Design review of a nanobody against ClpS

A histidine near the end of a helix, with a ring that can both pack and form hydrogen bonds, is the most distinctive residue at this site on ClpS. The target is the ATP-dependent Clp protease adapter protein of Gammaproteobacteria, and the binder is a 119-residue nanobody (VHH). All structures and changes in binding described here come from computation, not measurement.

Target sequence: MKNEVNKEYTTNLEALTETGEPPLYAVVVHNDDFTPMEFVVGILEKFFFMDRQQAAQTMLEAHTNGKAACGIFSKDYAESKIVQVIEYAHTHEHPLHCSMEVA

Starting nanobody: QVQLQESGGGLVQAGGSLRLSCAASGFTFSDYIMGWYRQAPGKEREFVAAIFNDGSPYYADSVKGRFTISRDNAKNTVYLQMNSLKPEDTAVYYCAAFDLDLTPKGAYWGQGTQVTVSS

Numbering runs sequentially along each chain and follows no antibody scheme. Every replacement is in the nanobody, and each trial is built on and compared with the template, meaning the best design so far.

Trial 1. Tyr58Val/Phe98His/Pro104Gly changes one residue in CDR2 and two in CDR3. The starting design has no reliable placement on ClpS, so the old residues have no contacts to report. The combination is computed to be favorable and becomes the template. Val58 now rests against target Gln53 and Gln57, His98 lies on target Leu60 and hydrogen-bonds to His63, and Gly104 grazes target Asp32 and Asp33. A compact side chain against the helix, a new polar bond and a freer loop could each help, but their effects cannot be separated here.

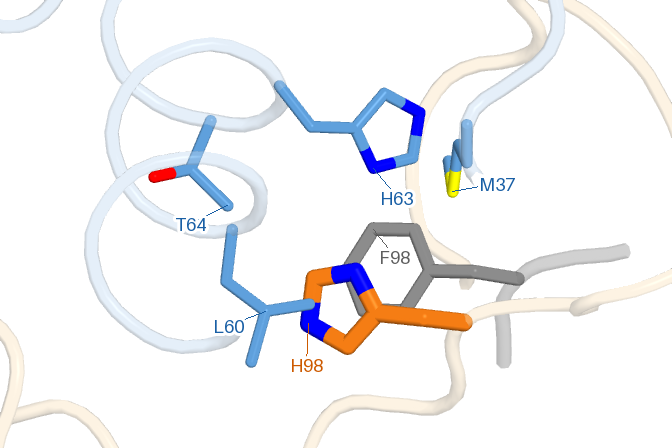
Phe98His is shown with the old side chain in gray, the new one in orange, and target Met37, Leu60, His63 and Thr64 in blue. Each close-up shows one of several predicted models, with close polar atoms joined by dashes; the discussion ignores those that don't recur across predictions.

Trial 2. Gly106His adds a ring at a CDR3 position that only brushes target His63. The replacement is predicted to be harmless but brings no gain, and the template stays. His106 finds no lasting partner, although binder Lys105 now leans on target Asp33. The ring probably sits outside the interface.

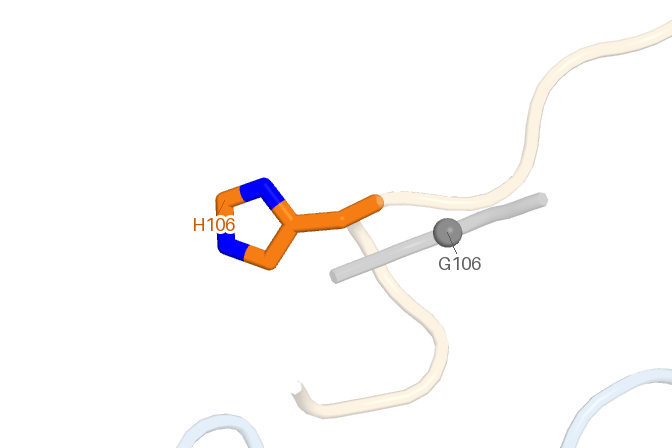
Gly106His is shown with the old binder laid onto the new pose and no target residue near enough to draw.

Trial 3. Pro57Gln/Val58Asn/His98Asn puts amide side chains at three positions. In the template, the Pro57 backbone hydrogen-bonds to target Gln53, Val58 meets target Gln53 and Gln57, and His98 engages target Leu60 and His63. The variant underperforms severely in silico and is dropped. It has no dependable docked position. Trading nonpolar and ring surfaces for amides, which are costly to remove from water, may be the cause, though no single replacement can be blamed.

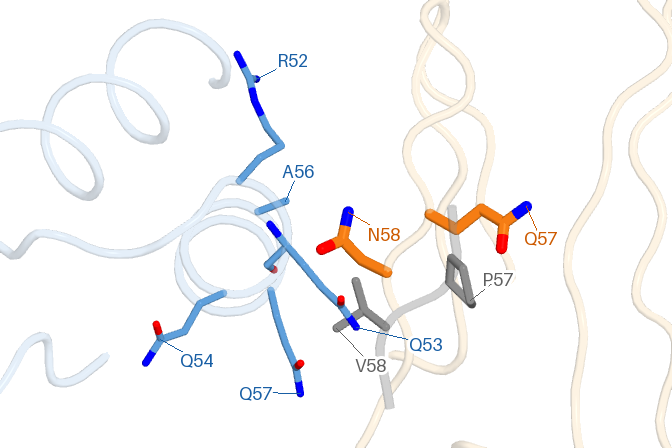
Val58Asn and Pro57Gln appear beside target Arg52, Gln53, Gln54, Ala56 and Gln57.

Trial 4. Ile33Ser places a small hydroxyl side chain in CDR1, where isoleucine lies against target Leu60. This is predicted to diminish binding, and Ile33 stays. The nanobody no longer settles into a clear orientation, which suggests that it depends on the hydrophobic fit between isoleucine and leucine.

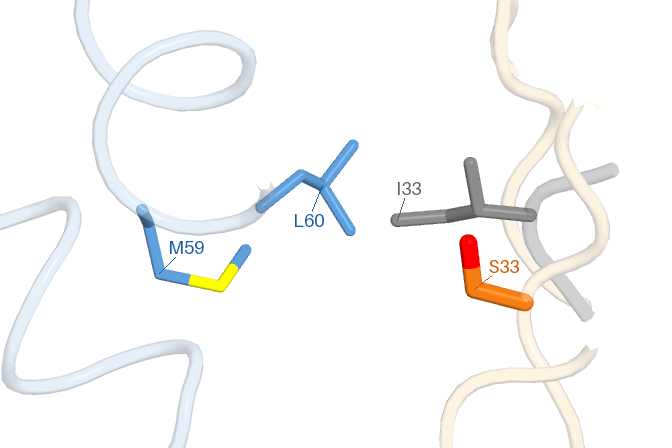
Ile33Ser is drawn with target Met59 and Leu60.

Trial 5. Val58Ala trims two methyl groups from the CDR2 residue that sits against target Gln53 and Gln57. The change is computed to be unfavorable and is not kept. No trustworthy complex emerges. Glutamine has a nonpolar stretch beneath its amide, and alanine is probably too short to cover it as valine does.

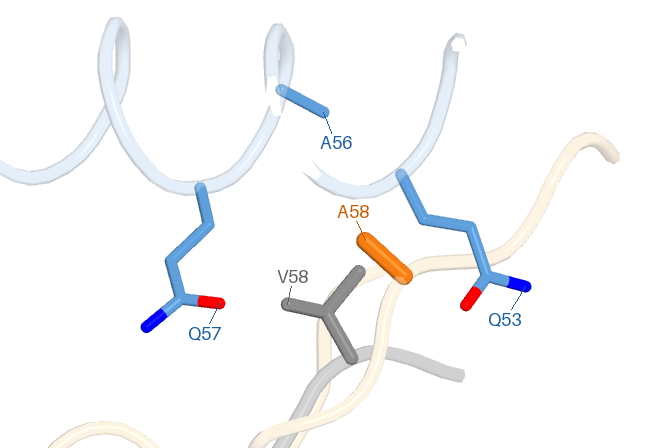
Val58Ala is shown next to target Gln53, Ala56 and Gln57.

Trial 6. Ile33Leu/Phe52Val/Asp99Asn alters all three CDRs. Beforehand, Ile33 contacts target Leu60, Phe52 lies over target Arg52 and Ala56, and Asp99 just reaches target Met37. Together the replacements are predicted to be harmful, so the template is unchanged. The variant's position is too uncertain to assign contacts. Both 33 and 52 remain hydrophobic, which hints that shape and size matter, but the lost charge at 99 could also contribute.

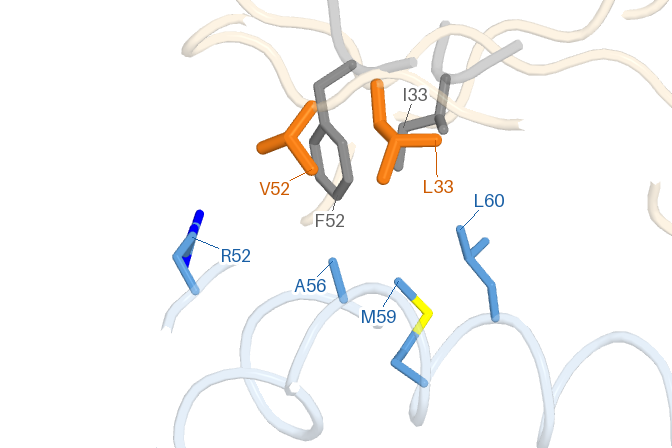
Phe52Val and Ile33Leu appear with target Arg52, Ala56, Met59 and Leu60.

Trial 7. Gly106Leu puts a hydrophobic side chain on the glycine that skims target His63. Predicted binding is essentially unchanged, and glycine is retained. Leucine, like histidine before it, makes no persistent contact with ClpS. There seems to be room here, but no surface for a large side chain to bury.

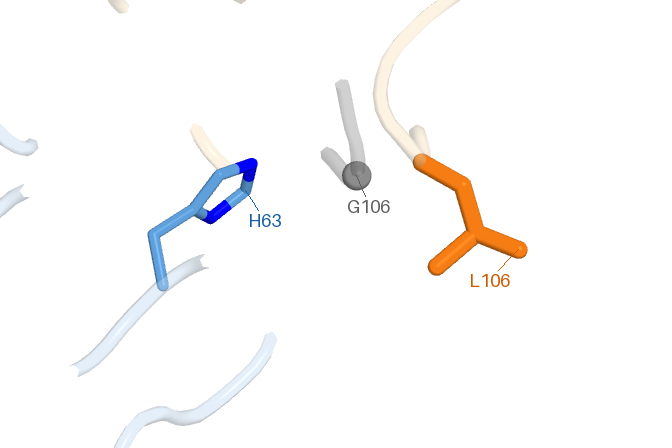
Gly106Leu is drawn near target His63.

Trial 8. Lys105Val exchanges a long, charged CDR3 side chain for a short, branched one, at a residue whose backbone hydrogen-bonds to target His63. The result is computed to be neutral, and the template stands. Val105 makes the same bond, and because that bond uses the main chain, it plausibly needs neither the charge nor the length of lysine.

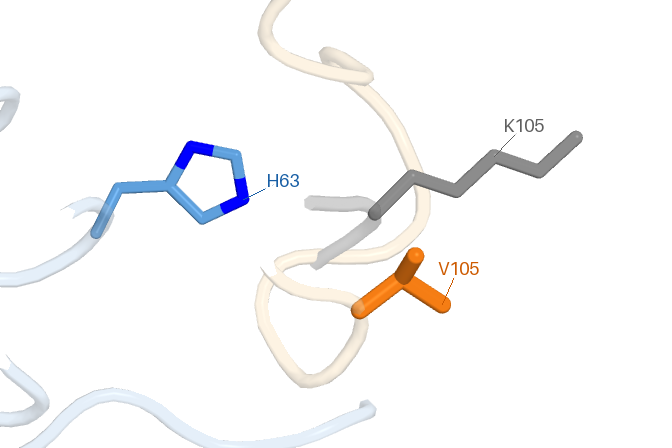
Lys105Val is shown with target His63.

Trial 9. Pro57Arg/His98Gln/Gly106Asn replaces the proline whose backbone bonds to target Gln53, the histidine that meets target Leu60 and His63, and the glycine at the fringe of that same His63. The set underperforms in silico and is discarded. No well-defined binding mode remains. Since position 106 has tolerated other side chains, suspicion falls on the loss of proline's rigidity or histidine's ring, though this trial isolates neither.

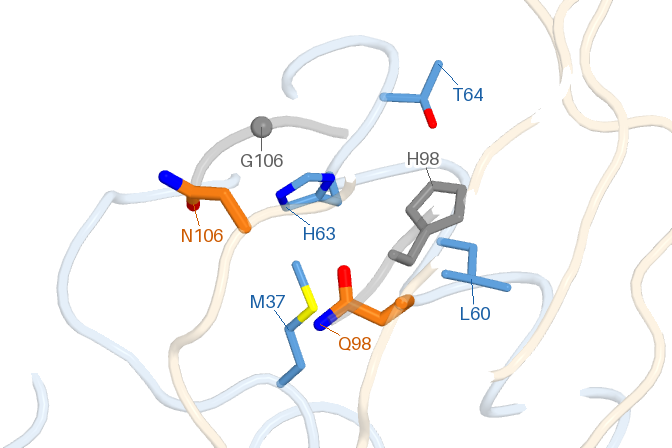
His98Gln and Gly106Asn appear among target Met37, Leu60, His63 and Thr64.

Trial 10. His98Tyr changes only the CDR3 ring that rests on target Leu60 and hydrogen-bonds to His63. The prediction is diminished binding, so His98 remains. The variant cannot be placed on ClpS with confidence. Tyrosine is larger and carries its polar group farther out, so it probably cannot reproduce histidine's packing and bonding together. The phenylalanine of the starting design is likewise consistent with aromatic character being insufficient.

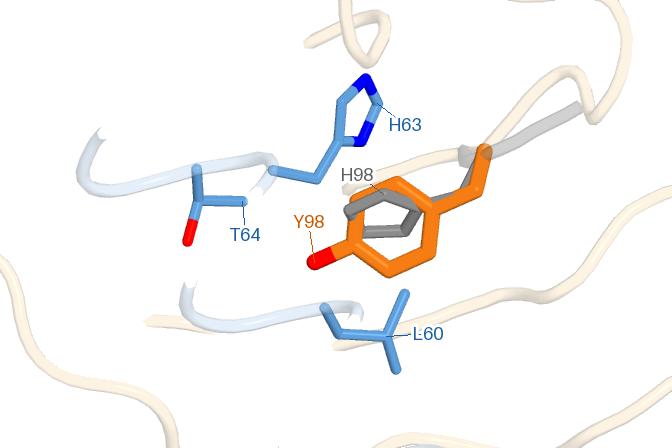
His98Tyr is shown with the variant laid onto the earlier design's pose, beside target Leu60, His63 and Thr64.

Trial 11. Ile33Thr keeps a branched side chain opposite target Leu60 while shortening it and adding a hydroxyl. It is computed to be unfavorable and is set aside. As with serine, the docking becomes uncertain. Branching alone appears inadequate, and the contact likely needs the nonpolar reach and shape of isoleucine.

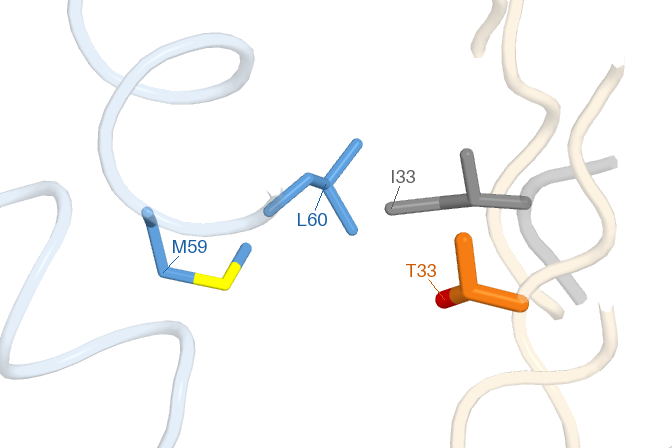
Ile33Thr is drawn beside target Met59 and Leu60.

Trial 12. Gly106Ser adds a small polar group where glycine lightly touches target His63. The variant performs on a par with the template in silico and is not adopted. Ser106 keeps the glancing contact, and elsewhere binder Leu100 gains a main-chain hydrogen bond with target Met37. An extra bond in a model evidently need not translate into better predicted binding.

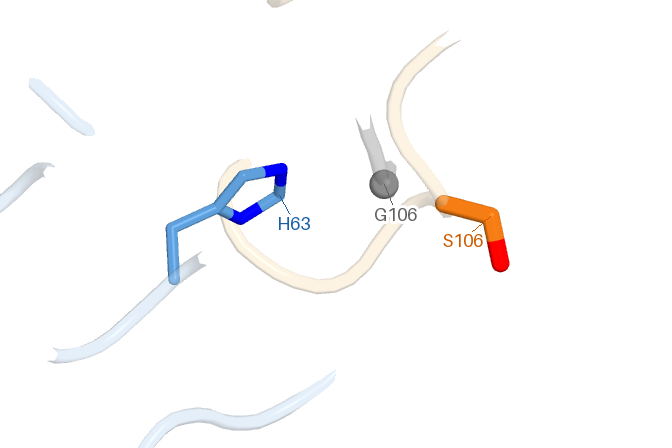
Gly106Ser appears next to target His63.

Trial 13. Asp101Tyr swaps a CDR3 carboxylate with no stable target contact for an aromatic ring. It is predicted to boost binding and joins the template. Tyr101 lies against Phe34 and Pro36 in the target loop. Binder Phe52 also reaches target Met59, binder Leu102 meets target Asn31, and binder Leu100 pairs its backbone with that of target Met37. Phenylalanine and proline are good partners for a tyrosine ring, so the gain may come from covering them, from the wider adjustment of the interface, or from both.

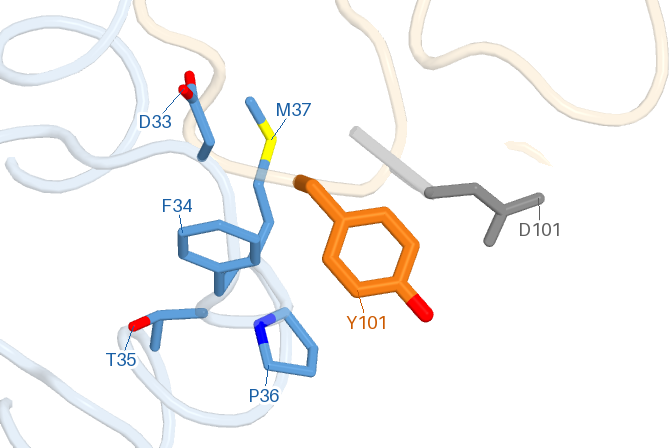
Asp101Tyr is shown with the old binder laid onto the new pose, alongside target Asp33, Phe34, Thr35, Pro36 and Met37.

Trial 14. Val58Ser introduces a hydroxyl where valine now nestles among target Gln53, Ala56 and Gln57. The replacement is predicted to be very harmful, and valine is kept. The complex loses any reliable arrangement. Taken with the alanine result, and with the designs carrying asparagine or tyrosine, this suggests that the helix surface suits a nonpolar side chain of about valine's size.

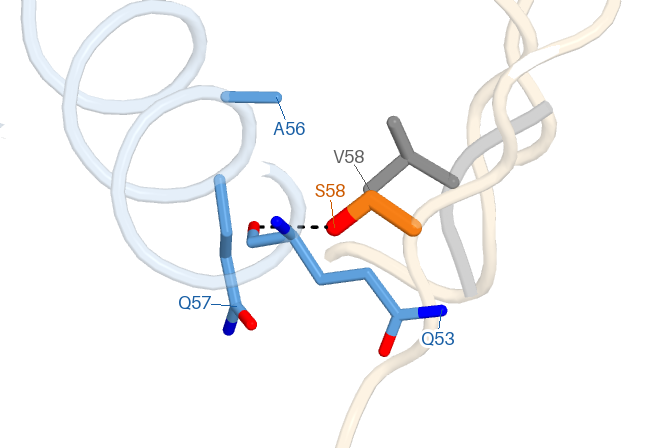
Val58Ser is drawn with target Gln53, Ala56 and Gln57.

Trial 15. Lys105Ser shortens a residue that has no consistent contact with ClpS in the current template. The variant outperforms that template in silico and takes its place. Ser105 has no steady partner either, but other contacts shift. Binder Thr103 gains hydrogen bonds to the backbone of target Asp32 and Asp33, and binder Ile33 reaches target Met37. Meanwhile Tyr101 leaves target Phe34, and Leu102 gives up its contact with target Asn31 and its backbone bond with Asp32. The contacts do not clearly explain the gain, which may be an indirect effect on loop shape. Valine also removed the charge, without benefit, although on an earlier template.

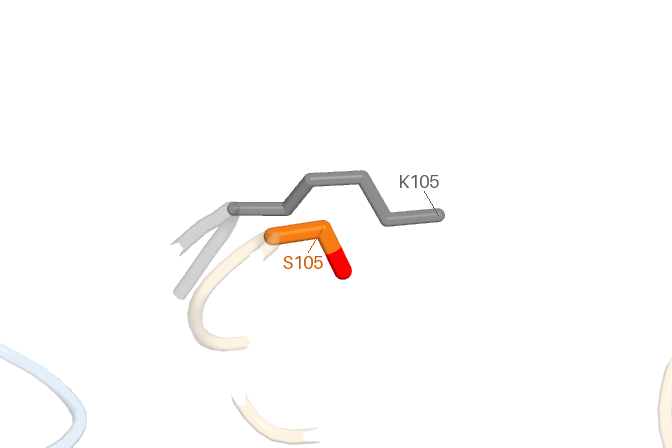
Lys105Ser is shown with no target residue close enough to include.

Trial 16. Thr103Pro replaces a well-connected CDR3 residue. The threonine hydrogen-bonds through its backbone to target Asn31, Asp33 and His63, bonds through its side chain to the backbone of target Asp32 and Asp33, and touches target Met37. The replacement is computed to be highly favorable and is carried forward. Pro103 fits against target Phe34, Thr35 and Met37 and keeps the backbone bond to His63. The Gly104 backbone takes over bonds to target Asn31 and Asp33, while the Gly106 backbone adds one to target His63. Proline probably supplies nonpolar surface and stiffens the loop in a suitable shape, while its neighbors satisfy polar groups that threonine leaves behind.

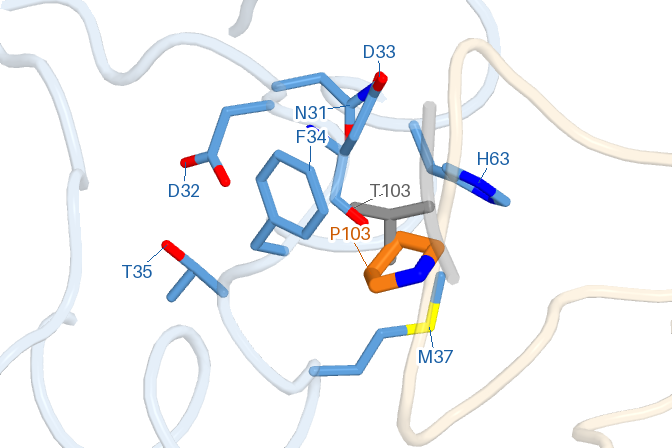
Thr103Pro appears with target Asn31, Asp32, Asp33, Phe34, Thr35, Met37 and His63.

Trial 17. Phe52Leu puts an aliphatic side chain in place of the CDR2 ring that now lies on target Glu38 and Ala56. It is predicted to diminish binding sharply and is rejected. Leu52 contacts target Arg52 and Ala56, and binder Leu100 gains packing against target Met37 and Glu38. However, binder Ile33 parts from target Leu60, and binder Tyr59 loses its backbone bonds to target Gln53 and Gln57. The broad phenyl ring may set how CDR1 and CDR2 sit on the helix, a reading that also fits the valine variant in trial 6.

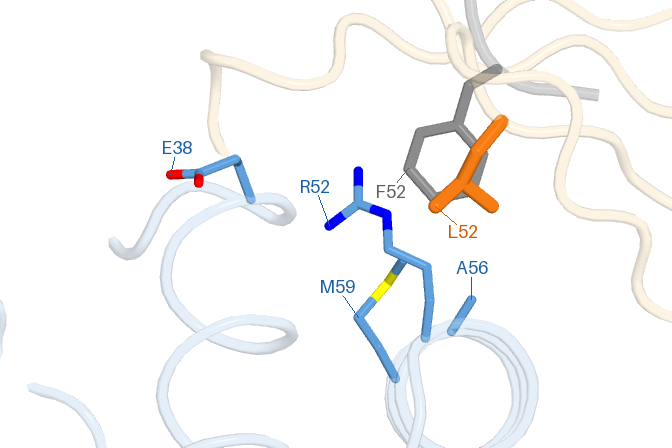
Phe52Leu is drawn among target Glu38, Arg52, Ala56 and Met59.

The best design overall is the template from trial 16, which carries Tyr58Val/Phe98His/Asp101Tyr/Thr103Pro/Pro104Gly/Lys105Ser. It greatly outperforms the starting nanobody in silico, and its interface is predicted with confidence.

Final sequence: QVQLQESGGGLVQAGGSLRLSCAASGFTFSDYIMGWYRQAPGKEREFVAAIFNDGSPVYADSVKGRFTISRDNAKNTVYLQMNSLKPEDTAVYYCAAHDLYLPGSGAYWGQGTQVTVSS

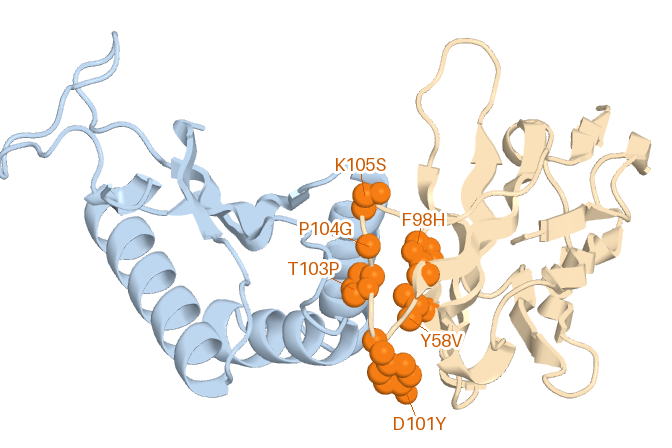
The whole final complex is shown with ClpS in pale blue, the nanobody in pale orange, and the side chains that differ from the start as orange spheres.

The predictions favor a binder that closely fits the target helix from Gln53 to Thr64. They prefer isoleucine at binder position 33 against target Leu60, an aromatic phenylalanine at 52 against target Glu38 and Ala56, and a compact valine at 58 among target Gln53, Ala56 and Gln57. At 98 they prefer histidine, which packs between target Met37, Leu60 and His63 and hydrogen-bonds to the last. The binder framework adds contacts that no trial tests, with Phe47 on target Gln57 and Leu60, and both Tyr37 and Trp109 on target Thr64.

Against the target stretch from Asn31 to Met37, the predictions strongly favor proline at binder position 103. Most hydrogen bonds across the interface use the binder's backbone, at Pro57, Tyr59, Leu100, Pro103, Gly104 and Gly106, so loop shape probably matters more than added polar side chains. Tyr101 and Ser105 are each predicted to be helpful when introduced, although neither is a steady contact in the final model.

The computed results argue against small or polar residues at binder positions 33 and 58, a smaller aliphatic residue at 52, and a larger ring at 98. Position 106 accepts histidine, leucine or serine on an early template, but none offers a predicted advantage over glycine.